The target was an ABC transporter ATP-binding protein, possibly a single domain of it.

Target sequence: MMLQAKNMSKSFGGVHAVSNCSIKIPEGKITALIGPNGAGKTTLFNMISGTLPSDSGSVRFKGEDITNMKVHERARKGISRTFQMTKTFKNMTVRDNLRLARETTDDKLKIALSQVRLQGFLDHIAGELSYGQGRLLELARSLLLPHTFLMLDEPTAGVNPQIRQEMKQILKDLRKEGKTVLFIEHDMDFVMSISDHIIVLNEGKLLMEGTPKQVRNNPKVLEAYLGK

Starting binder, a 78-residue minibinder and the first reference: QEKIFSSKQSDLVIKNLRKAVKIGRKNNLTGDEMLEVFLEMAEKALEENGLEPIDFTEEQKEYLKELAEENKYIFAGQ

In silico complex, binder last:
């Protein structure tokens, strides 16, 4: 198991955003975290990445207890989370944007860009990229950090169908390399087509987890989305 | 419309972010403190090299702070 979160809870002023939630992220697999708005998805993501402390519960990463580690300590262990959308310097080259994230060789920068289908863009001004290409550049930046476990927050939000298909292939390639991926998404077609494992939250609690087929066949999942 | 950074401007930004991170490691600075050190050093470096000053947006400053914090912890000893 790459990551285990046990009995995770977080409240904000009496609102129970996550209540006694336990999840397991299998190694070398693509896992989706889904649920209706307000289900606790982002709160759980933040508690796993360490940007938000839990009120209770524990997180283990590759067998190590990381519950009290700060966000950058977890990142050093190999948890790489994409930054929020559009944090590139539009007036710098792609090369220099990547160099800000990590000073390294051109060969390593080219490898990261190739992994996200942006080969040959190193000397382009970042502002010349389309919105979808900008999302791919954000992923490339995360690949320059230790990334045995990748956390993606709505990677296809606002992108066209071509970039969505490219993202799907990129995630498949990363899985083939032995990487582990956890992502939040609301596009059920994307989720069902790419995921090995699906975790469904509702009202701050684990509703179910399983394969795409098991989730598709569970009527309680549909009921949770309609009850919104 | 933002002006494209020259190669020299970009190099100075990157170099001074790394310097601010090294200072932050040595002195256990916060992300906010590393950002302040970076902004001061970058402004001075641009002026000394006869380059146009860069007026970073608040979003860019927040991102630079996050990068400094990442580099302080993830690449310690590099």
């Amino acid at each position: 198991m790459m990551l285990q979160a046990k009995n995770m809870s977080k409240s904000f002023g009496g609102v129970h955003a996550v209540s006694n939630c336990s999840i397991k992220i299998p190694e070398g697999k693509i896992t989706a975290l889904i649920g209706p708005n307000g289900a606790g998805k982002t709160t759980l993501f933040n508690m796993i990445s360490g940007t938000l402390p839990s009120d209770s519960g524990s997180v283990r990463f590759k067998g190590e207890d990381i519950t009290n580690m700060k966000v950058h300590e977890r990142a050093r262990k190999g948890i790489s989370r994409t930054f929020q959308m559009t944090k590139t310097f539009k007036n710098m080259t792609v090369r220099d944007n990547l160099r800000l994230a990590r000073e390294t060789t051109d060969d390593k920068l080219k490898i990261a860009l190739s992994q996200v289908r942006l080969q040959g863009f190193l000397d382009h001004i970042a502002g010349e990229l389309s919105y979808g290409q900008g999302r791919l550049l954000e992923l490339a930046r995360s690949l320059l950090l230790p990334h045995t476990f990748l956390m993606l927050d709505e990677p296809t939000a606002g992108v066209n169908p071509q970039i969505r298909q490219e993202m799907k292939q990129i995630l498949k390639d990363l899985r083939k390399e032995g990487k582990t991926v956890l992502f939040i998404e609301h596009d059920m077609d994307f989720v069902m087509s790419i995921s090995d494992h699906i975790i469904v939250l509702n009202e701050g609690k684990l509703l179910m987890e399983g394969t795409p087929k098991q989730v598709r066949n569970n009527p309680k999942v549909l009921e949770a989305y309609l009850g919104k | 419309q933002e002006k494209i950074f020259s190669s020299k401007q970009s190099d100075l930004v990157i170099k001074n972010l790394r310097k601010a991170v090294k200072i932050g490691r040595k002195n256990n600075l916060t992300g906010d403190e590393m950002l302040e050190v970076f902004l001061e050093m970058a402004e001075k470096a641009l002026e000394e090299n006869g380059l146009e000053p860069i007026d970073f947006t608040e979003e860019q400053k927040e991102y630079l702070k996050e990068l400094a914090e990442e580099n302080k912890y993830i690449f310690a000893g590099q």

All structures here were modelled, and every binding change is a shift in a structure prediction model's confidence in the interface, not a laboratory measurement.

### Step 1: positions 56, 63 and 74

Three substitutions were made together: Phe56 to Ser in a loop, and Tyr63 to Ser and Ile74 to Val in helix 3. Phe56 had packed on the target's Phe89. Tyr63 had packed on target Lys87, Phe89 and Arg141, with a hydrogen bond to Arg141, and Ile74 on target Ala75 and Pro146. With all three introduced, the predicted verdict for binding was a large impairment, and the reference stood. The variant had no reliable modelled pose, so its contacts could not be read. Losing two aromatic rings beside Phe89 probably contributed, though the three effects were not separated.

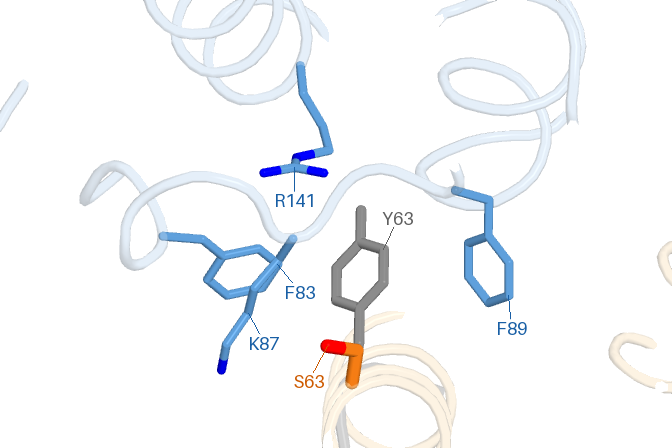
Binder Tyr63 to Ser, old side chain gray and new one orange, laid onto the earlier design's pose with target Phe83, Lys87, Phe89 and Arg141 in blue. Throughout, dashed lines are the polar contacts of just the one model drawn; some don't hold up in repeat predictions, and the text doesn't count them.

### Step 2: positions 66 and 70

Glu66 to Asn and Glu70 to Asn were both in helix 3. Glu66 had formed a salt bridge with target Lys87, and Glu70 had packed on target His72. The pair was a predicted loss for binding, and neither was kept. Asn66 made only slight contact with Lys87, while Asn70 left His72 for a marginal contact with target Leu145. The likely reason was lost negative charge, since neutral Asn cannot form a salt bridge with Lys87.

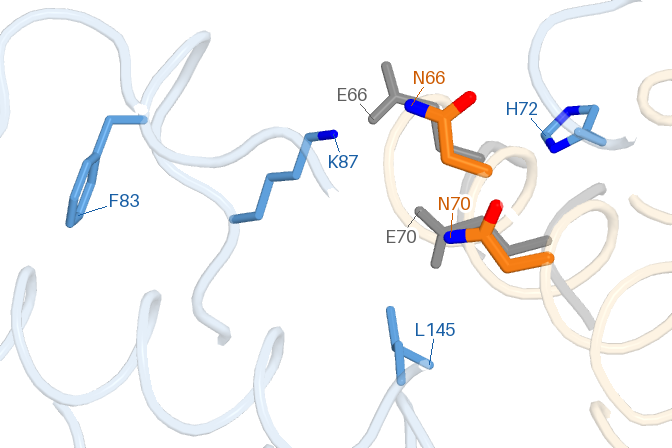
Binder Glu66 to Asn and Glu70 to Asn, with target His72, Phe83, Lys87 and Leu145.

### Step 3: positions 14 and 67

Ile14 to Thr in helix 1 was combined with Leu67 to Ala in helix 3. Ile14 had packed on target Asp96, Arg99 and Leu100, and Leu67 on target Leu100 and Ala101. The double variant was predicted to show far weaker binding than the reference, which was retained. No dependable pose emerged. Both substitutions removed hydrophobic bulk near Leu100, a plausible but unproven cause.

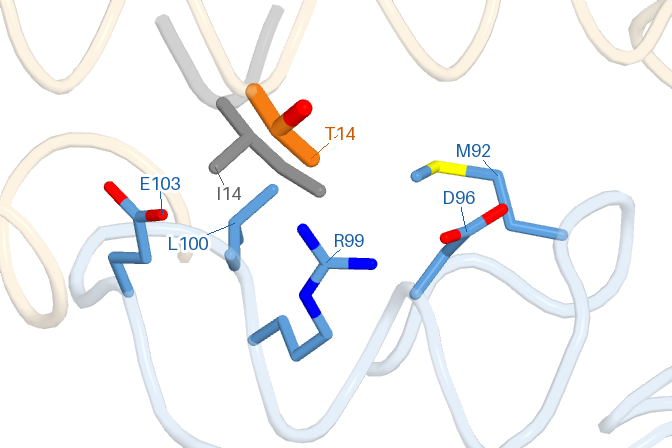
Binder Ile14 to Thr, with target Met92, Asp96, Arg99, Leu100 and Glu103.

### Step 4: positions 4 and 63

Ile4 to Leu, in the N-terminal loop, was paired with Tyr63 to His in helix 3. Ile4 had packed on target Ile125; Tyr63 had the contacts described in Step 1. Placed in the reference, the pair shifted predicted binding unfavorably and was dropped. Leu4 packed on target Asn91 instead of Ile125. His63 kept Lys87 and Phe89, and its side chain hydrogen-bonded to the backbone of Lys87, but contact with Arg141 was gone. The smaller His ring may have reached less of the target than Tyr did.

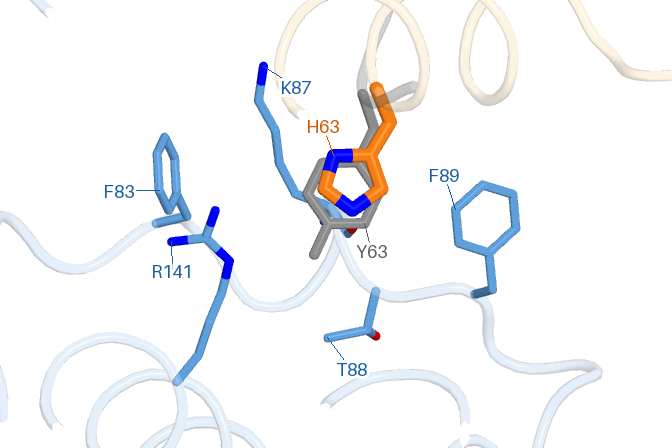
Binder Tyr63 to His, with target Phe83, Lys87, Thr88, Phe89 and Arg141.

### Step 5: positions 10 and 73

Ser10 to Asp was made in helix 1 and Tyr73 to Ile in helix 3. Ser10 had packed on and hydrogen-bonded to target Asp96, while Tyr73 had packed on target His72. The binder bearing both was predicted to engage the target far less tightly than the reference did, so neither was carried forward. The modelled pose moved, Ile73 lost His72, and Asp10 sat near Asp96. Repulsion between those two acids was a likely contributor.

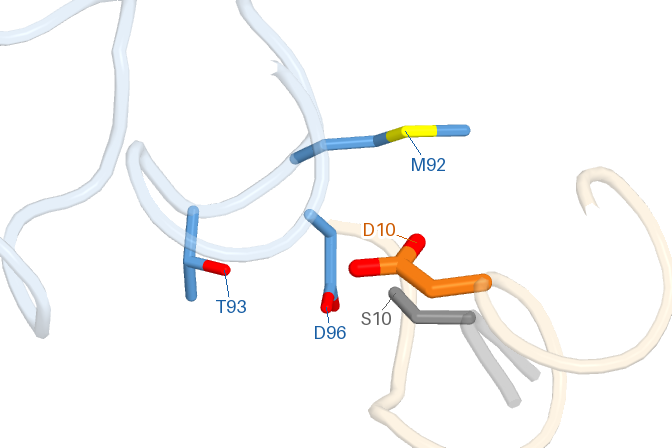
Binder Ser10 to Asp, with target Met92, Thr93 and Asp96.

### Step 6: positions 14 and 73

Ile14 to Val and Tyr73 to His returned to two positions tested earlier, where Ile14 had packed on target Asp96, Arg99 and Leu100, and Tyr73 on target His72. With both introduced, the predicted verdict for binding was impairment, and the reference was unchanged. Val14 kept Arg99 and Leu100 but not Asp96. His73 still packed on His72 and gained a backbone hydrogen bond to target Arg76. The shorter Val side chain may have filled its site less well.

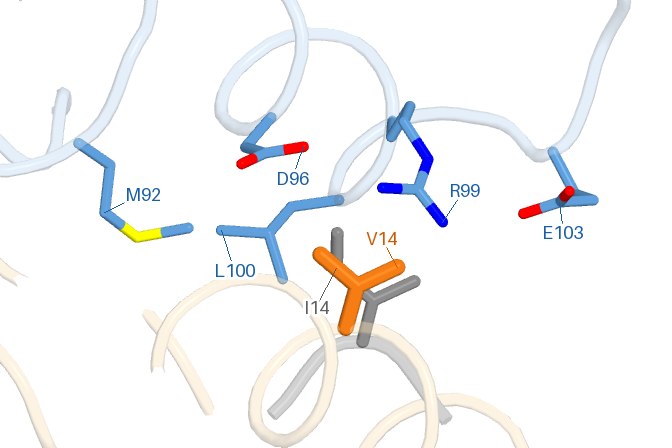
Binder Ile14 to Val, with target Met92, Asp96, Arg99, Leu100 and Glu103.

### Step 7: positions 5, 74 and 75

Phe5 to Thr in the N-terminal loop was joined by Ile74 to Arg and Phe75 to Leu at the end of helix 3. Phe5 had packed on target Asn91 and Met92 and paired with Asn91 through its backbone. Ile74 had packed on target Ala75 and Pro146, and Phe75 on target Arg102 and Leu145. The triple substitution was a predicted loss for binding and was set aside. Thr5 kept the backbone pairing, but Arg74 only grazed target Arg76 and Leu75 had no lasting contact. Placing a positive charge near Arg76 was probably unhelpful.

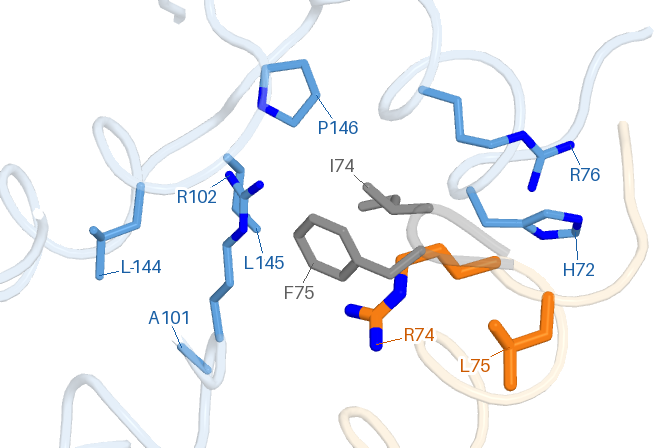
Binder Ile74 to Arg and Phe75 to Leu, with target His72, Arg76, Ala101, Arg102, Leu144, Leu145 and Pro146.

### Step 8: positions 5 and 70

Phe5 to His was combined with Glu70 to Ser. Phe5 had packed on target Asn91 and Met92, and Glu70 on target His72. This variant was predicted to show weaker binding than the reference, which again stood. His5 preserved every listed Phe5 contact, whereas Ser70 touched His72 and Leu145 only lightly. The short, uncharged Ser was a poorer partner for His72, which may explain part of the loss.

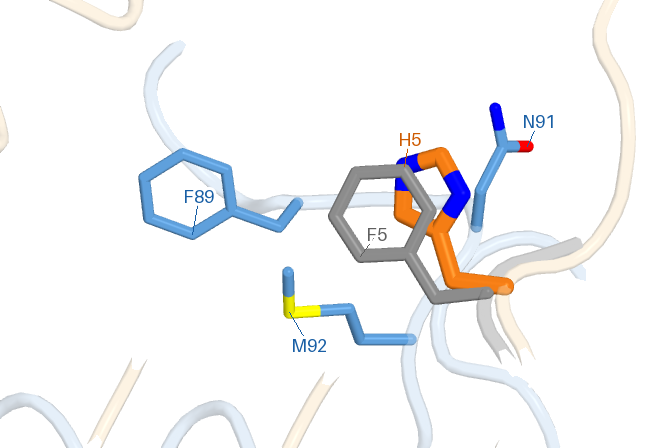
Binder Phe5 to His, with target Phe89, Asn91 and Met92.

### Step 9: positions 14, 64 and 74

Ile14 to Met, Leu64 to Ala and Ile74 to Val were introduced together. Ile14 and Ile74 had the contacts already given, and Leu64, in helix 3, had packed on target Phe89. Placed in the reference, the trio shifted predicted binding strongly in the unfavorable direction and was rejected. The model gave no trustworthy pose. Trimming Leu64 to Ala removed hydrophobic surface facing Phe89, one possible cause among three.

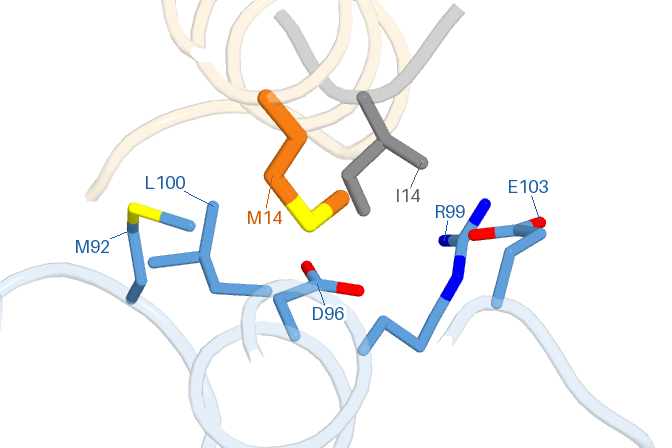
Binder Ile14 to Met, with target Met92, Asp96, Arg99, Leu100 and Glu103.

### Step 10: positions 5, 47 and 70

Phe5 to Ile and Glu70 to Asp were accompanied by Glu47 to Lys in helix 2, where Glu47 had no steady target contact. Phe5 had packed on target Asn91 and Met92, and Glu70 on target His72. The binder bearing all three was predicted to engage the target more tightly than the reference did, and it became the new reference. Ile5 kept the packing and backbone pairing, Lys47 remained without contact, and Asp70 hydrogen-bonded to His72. Retaining an acid at position 70 probably suited His72.

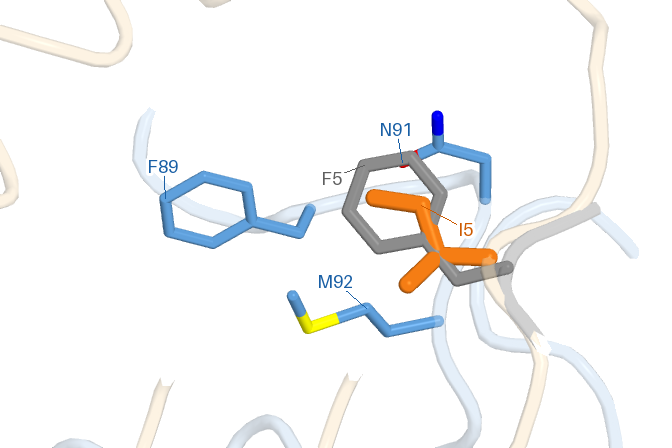
Binder Phe5 to Ile, with target Phe89, Asn91 and Met92.

### Step 11: positions 5, 13 and 64

Starting from the new reference, Ile5 became Gln, Val13 became Ile in helix 1, and Leu64 became Tyr. Ile5 had packed on target Asn91 and Met92, Val13 had lightly touched target Met92 and Leu100, and Leu64 had packed on target Phe89. With these introduced, the predicted verdict for binding was a large impairment, and all three were discarded. No pose could be relied on. Polar Gln was probably a poor replacement for Ile beside Met92, but the contributions were inseparable.

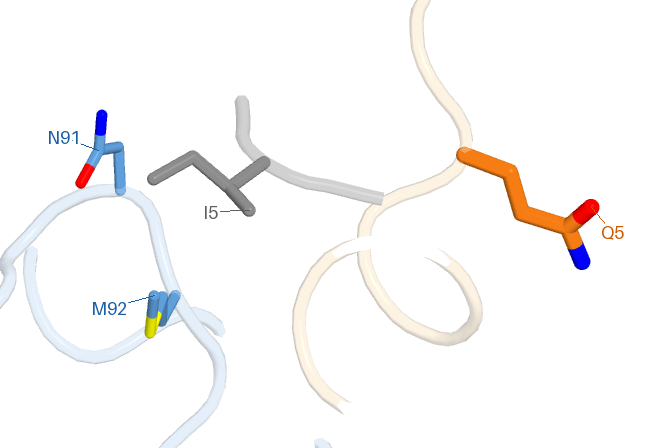
Binder Ile5 to Gln, laid onto the earlier design's pose with target Asn91 and Met92.

### Step 12: positions 2 and 3

Glu2 to Gln and Lys3 to Pro changed neighboring loop residues. Glu2 had no steady target contact, while Lys3 had made a backbone hydrogen bond to target Asn91. The pair was a predicted gain for binding, and both were carried forward. Gln2 packed on Asn91, and Pro3 kept the backbone hydrogen bond. Elsewhere, Val13 packed on Met92 and Gln60 hydrogen-bonded to Asn91. The lysine side chain was evidently not needed for the Asn91 contact.

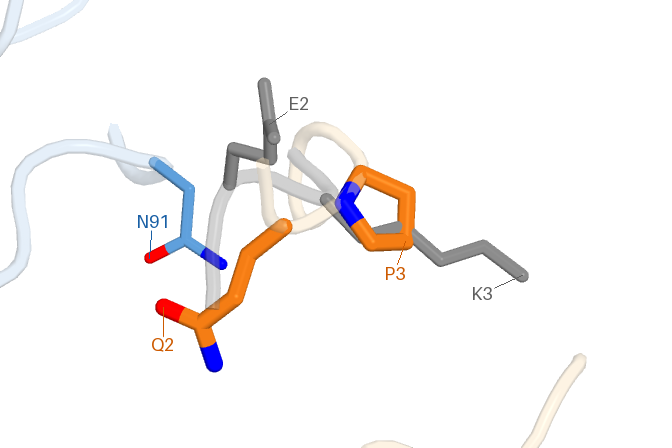
Binder Glu2 to Gln and Lys3 to Pro, with target Asn91.

### Step 13: positions 60 and 70

Gln60 to Glu and Asp70 to Glu were both in helix 3. Gln60 had packed on target Phe89 and hydrogen-bonded to target Asn91; Asp70 had bonded to target His72 and formed a salt bridge with target Arg141. The double variant was predicted to show binding about on par with the reference, which was kept. Glu60 retained Phe89 but lost Asn91. Glu70 kept the salt bridge and packed on Leu145, but lost the His72 bond. The preserved acid at position 70 may have helped hold binding level.

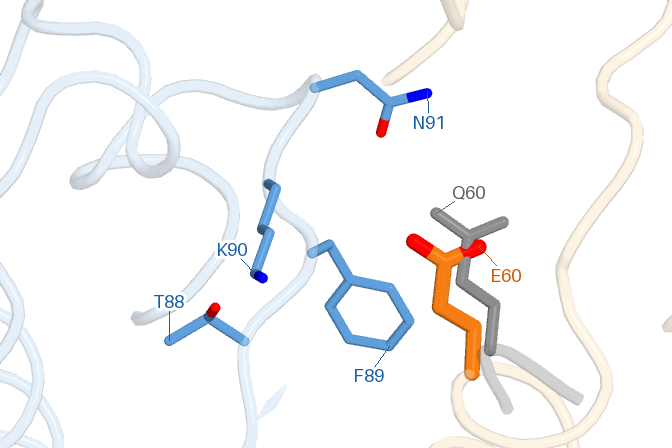
Binder Gln60 to Glu, with target Thr88, Phe89, Lys90 and Asn91.

### Step 14: positions 70 and 73

Asp70 to Glu was tried again, now with Tyr73 to Glu. Asp70 had contacted target His72 and Arg141, and Tyr73 had packed on His72. Placed in the reference, the pair left predicted binding roughly where it was, and neither was adopted. Glu70 formed salt bridges with target Arg102 and Arg141, while Glu73 still packed on His72. Added negative charge near these arginines may have offset the lost aromatic ring.

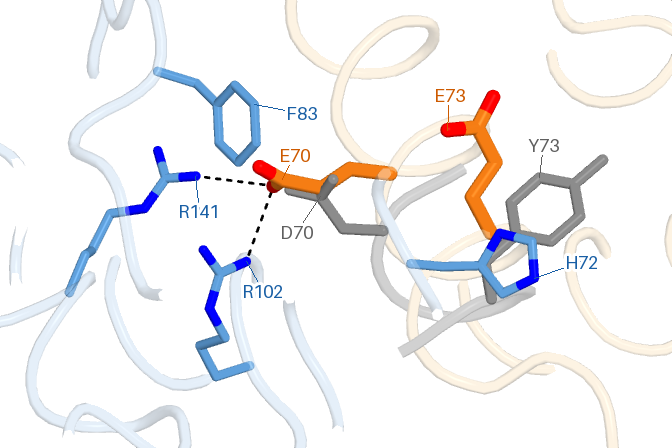
Binder Asp70 to Glu and Tyr73 to Glu, with target His72, Phe83, Arg102 and Arg141.

### Step 15: positions 4, 30 and 73

Ile4 to Leu, Thr30 to Asp in a loop, and Tyr73 to Val were combined. Ile4 had packed on target Asn91 and Ile125, Thr30 had no steady target contact, and Tyr73 had packed on target His72. The binder bearing all three was predicted to engage the target more tightly than the reference did, and they were carried forward. Leu4 kept both contacts, Asp30 made none, and Val73 packed on His72 and target Glu73. The contacts did not show which substitution mattered most.

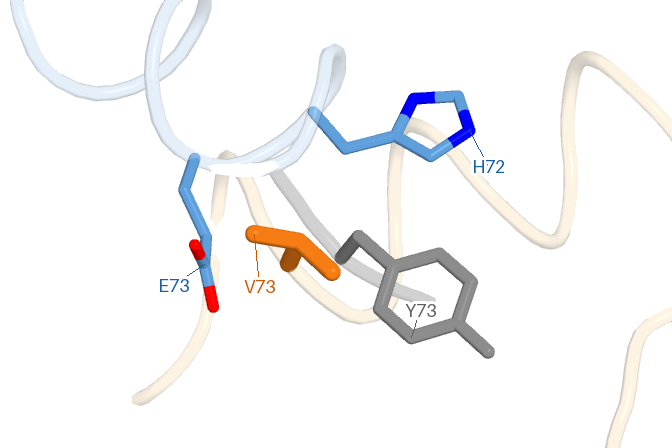
Binder Tyr73 to Val, with target His72 and Glu73.

### Final design and lessons

The last reference was the overall best, with predicted binding far better than that of the starting design. It carried Gln2, Pro3, Leu4, Ile5, Lys47, Asp30, Asp70 and Val73.

Final binder: QQPLISSKQSDLVIKNLRKAVKIGRKNNLDGDEMLEVFLEMAEKALKENGLEPIDFTEEQKEYLKELAEDNKVIFAGQ

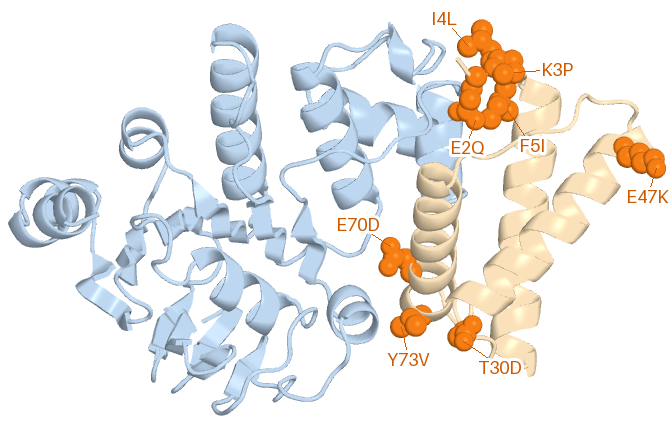
The whole final complex, target pale blue and binder pale orange, with side chains that differ from the start as orange spheres.

The predictions favored a hydrophobic N-terminal loop lying along target Asn91, Met92 and Ile125. Ile served best at position 5, where Thr, His and Gln appeared only in weaker combinations. Leu at position 4 was compatible with the best design, although it had also appeared in a losing pair.

In helix 1, Ile14 faced Asp96, Arg99 and Leu100; Thr, Val and Met all occurred in losing combinations. Ser10 suited the site near Asp96, where adding another acid appeared risky.

In helix 3, the predictions favored keeping Tyr63 and Leu64 near Phe89, Leu67 near Leu100, and Ile74 and Phe75 at the far end, alongside the loop residue Phe56. Every replacement tried at these positions came in a losing combination, so their individual importance remains uncertain. Glu66 was best left acidic opposite Lys87. Position 70 favored Asp or Glu near His72 and Arg141, over Asn or Ser. Position 73 was less clear: Val was in the best design and Glu was tolerated, but Ile and His fell in losing pairs.

The main things to avoid were polar or shortened side chains at the hydrophobic positions, loss of the acids facing Lys87 and His72, and new like charges beside Asp96 or Arg76.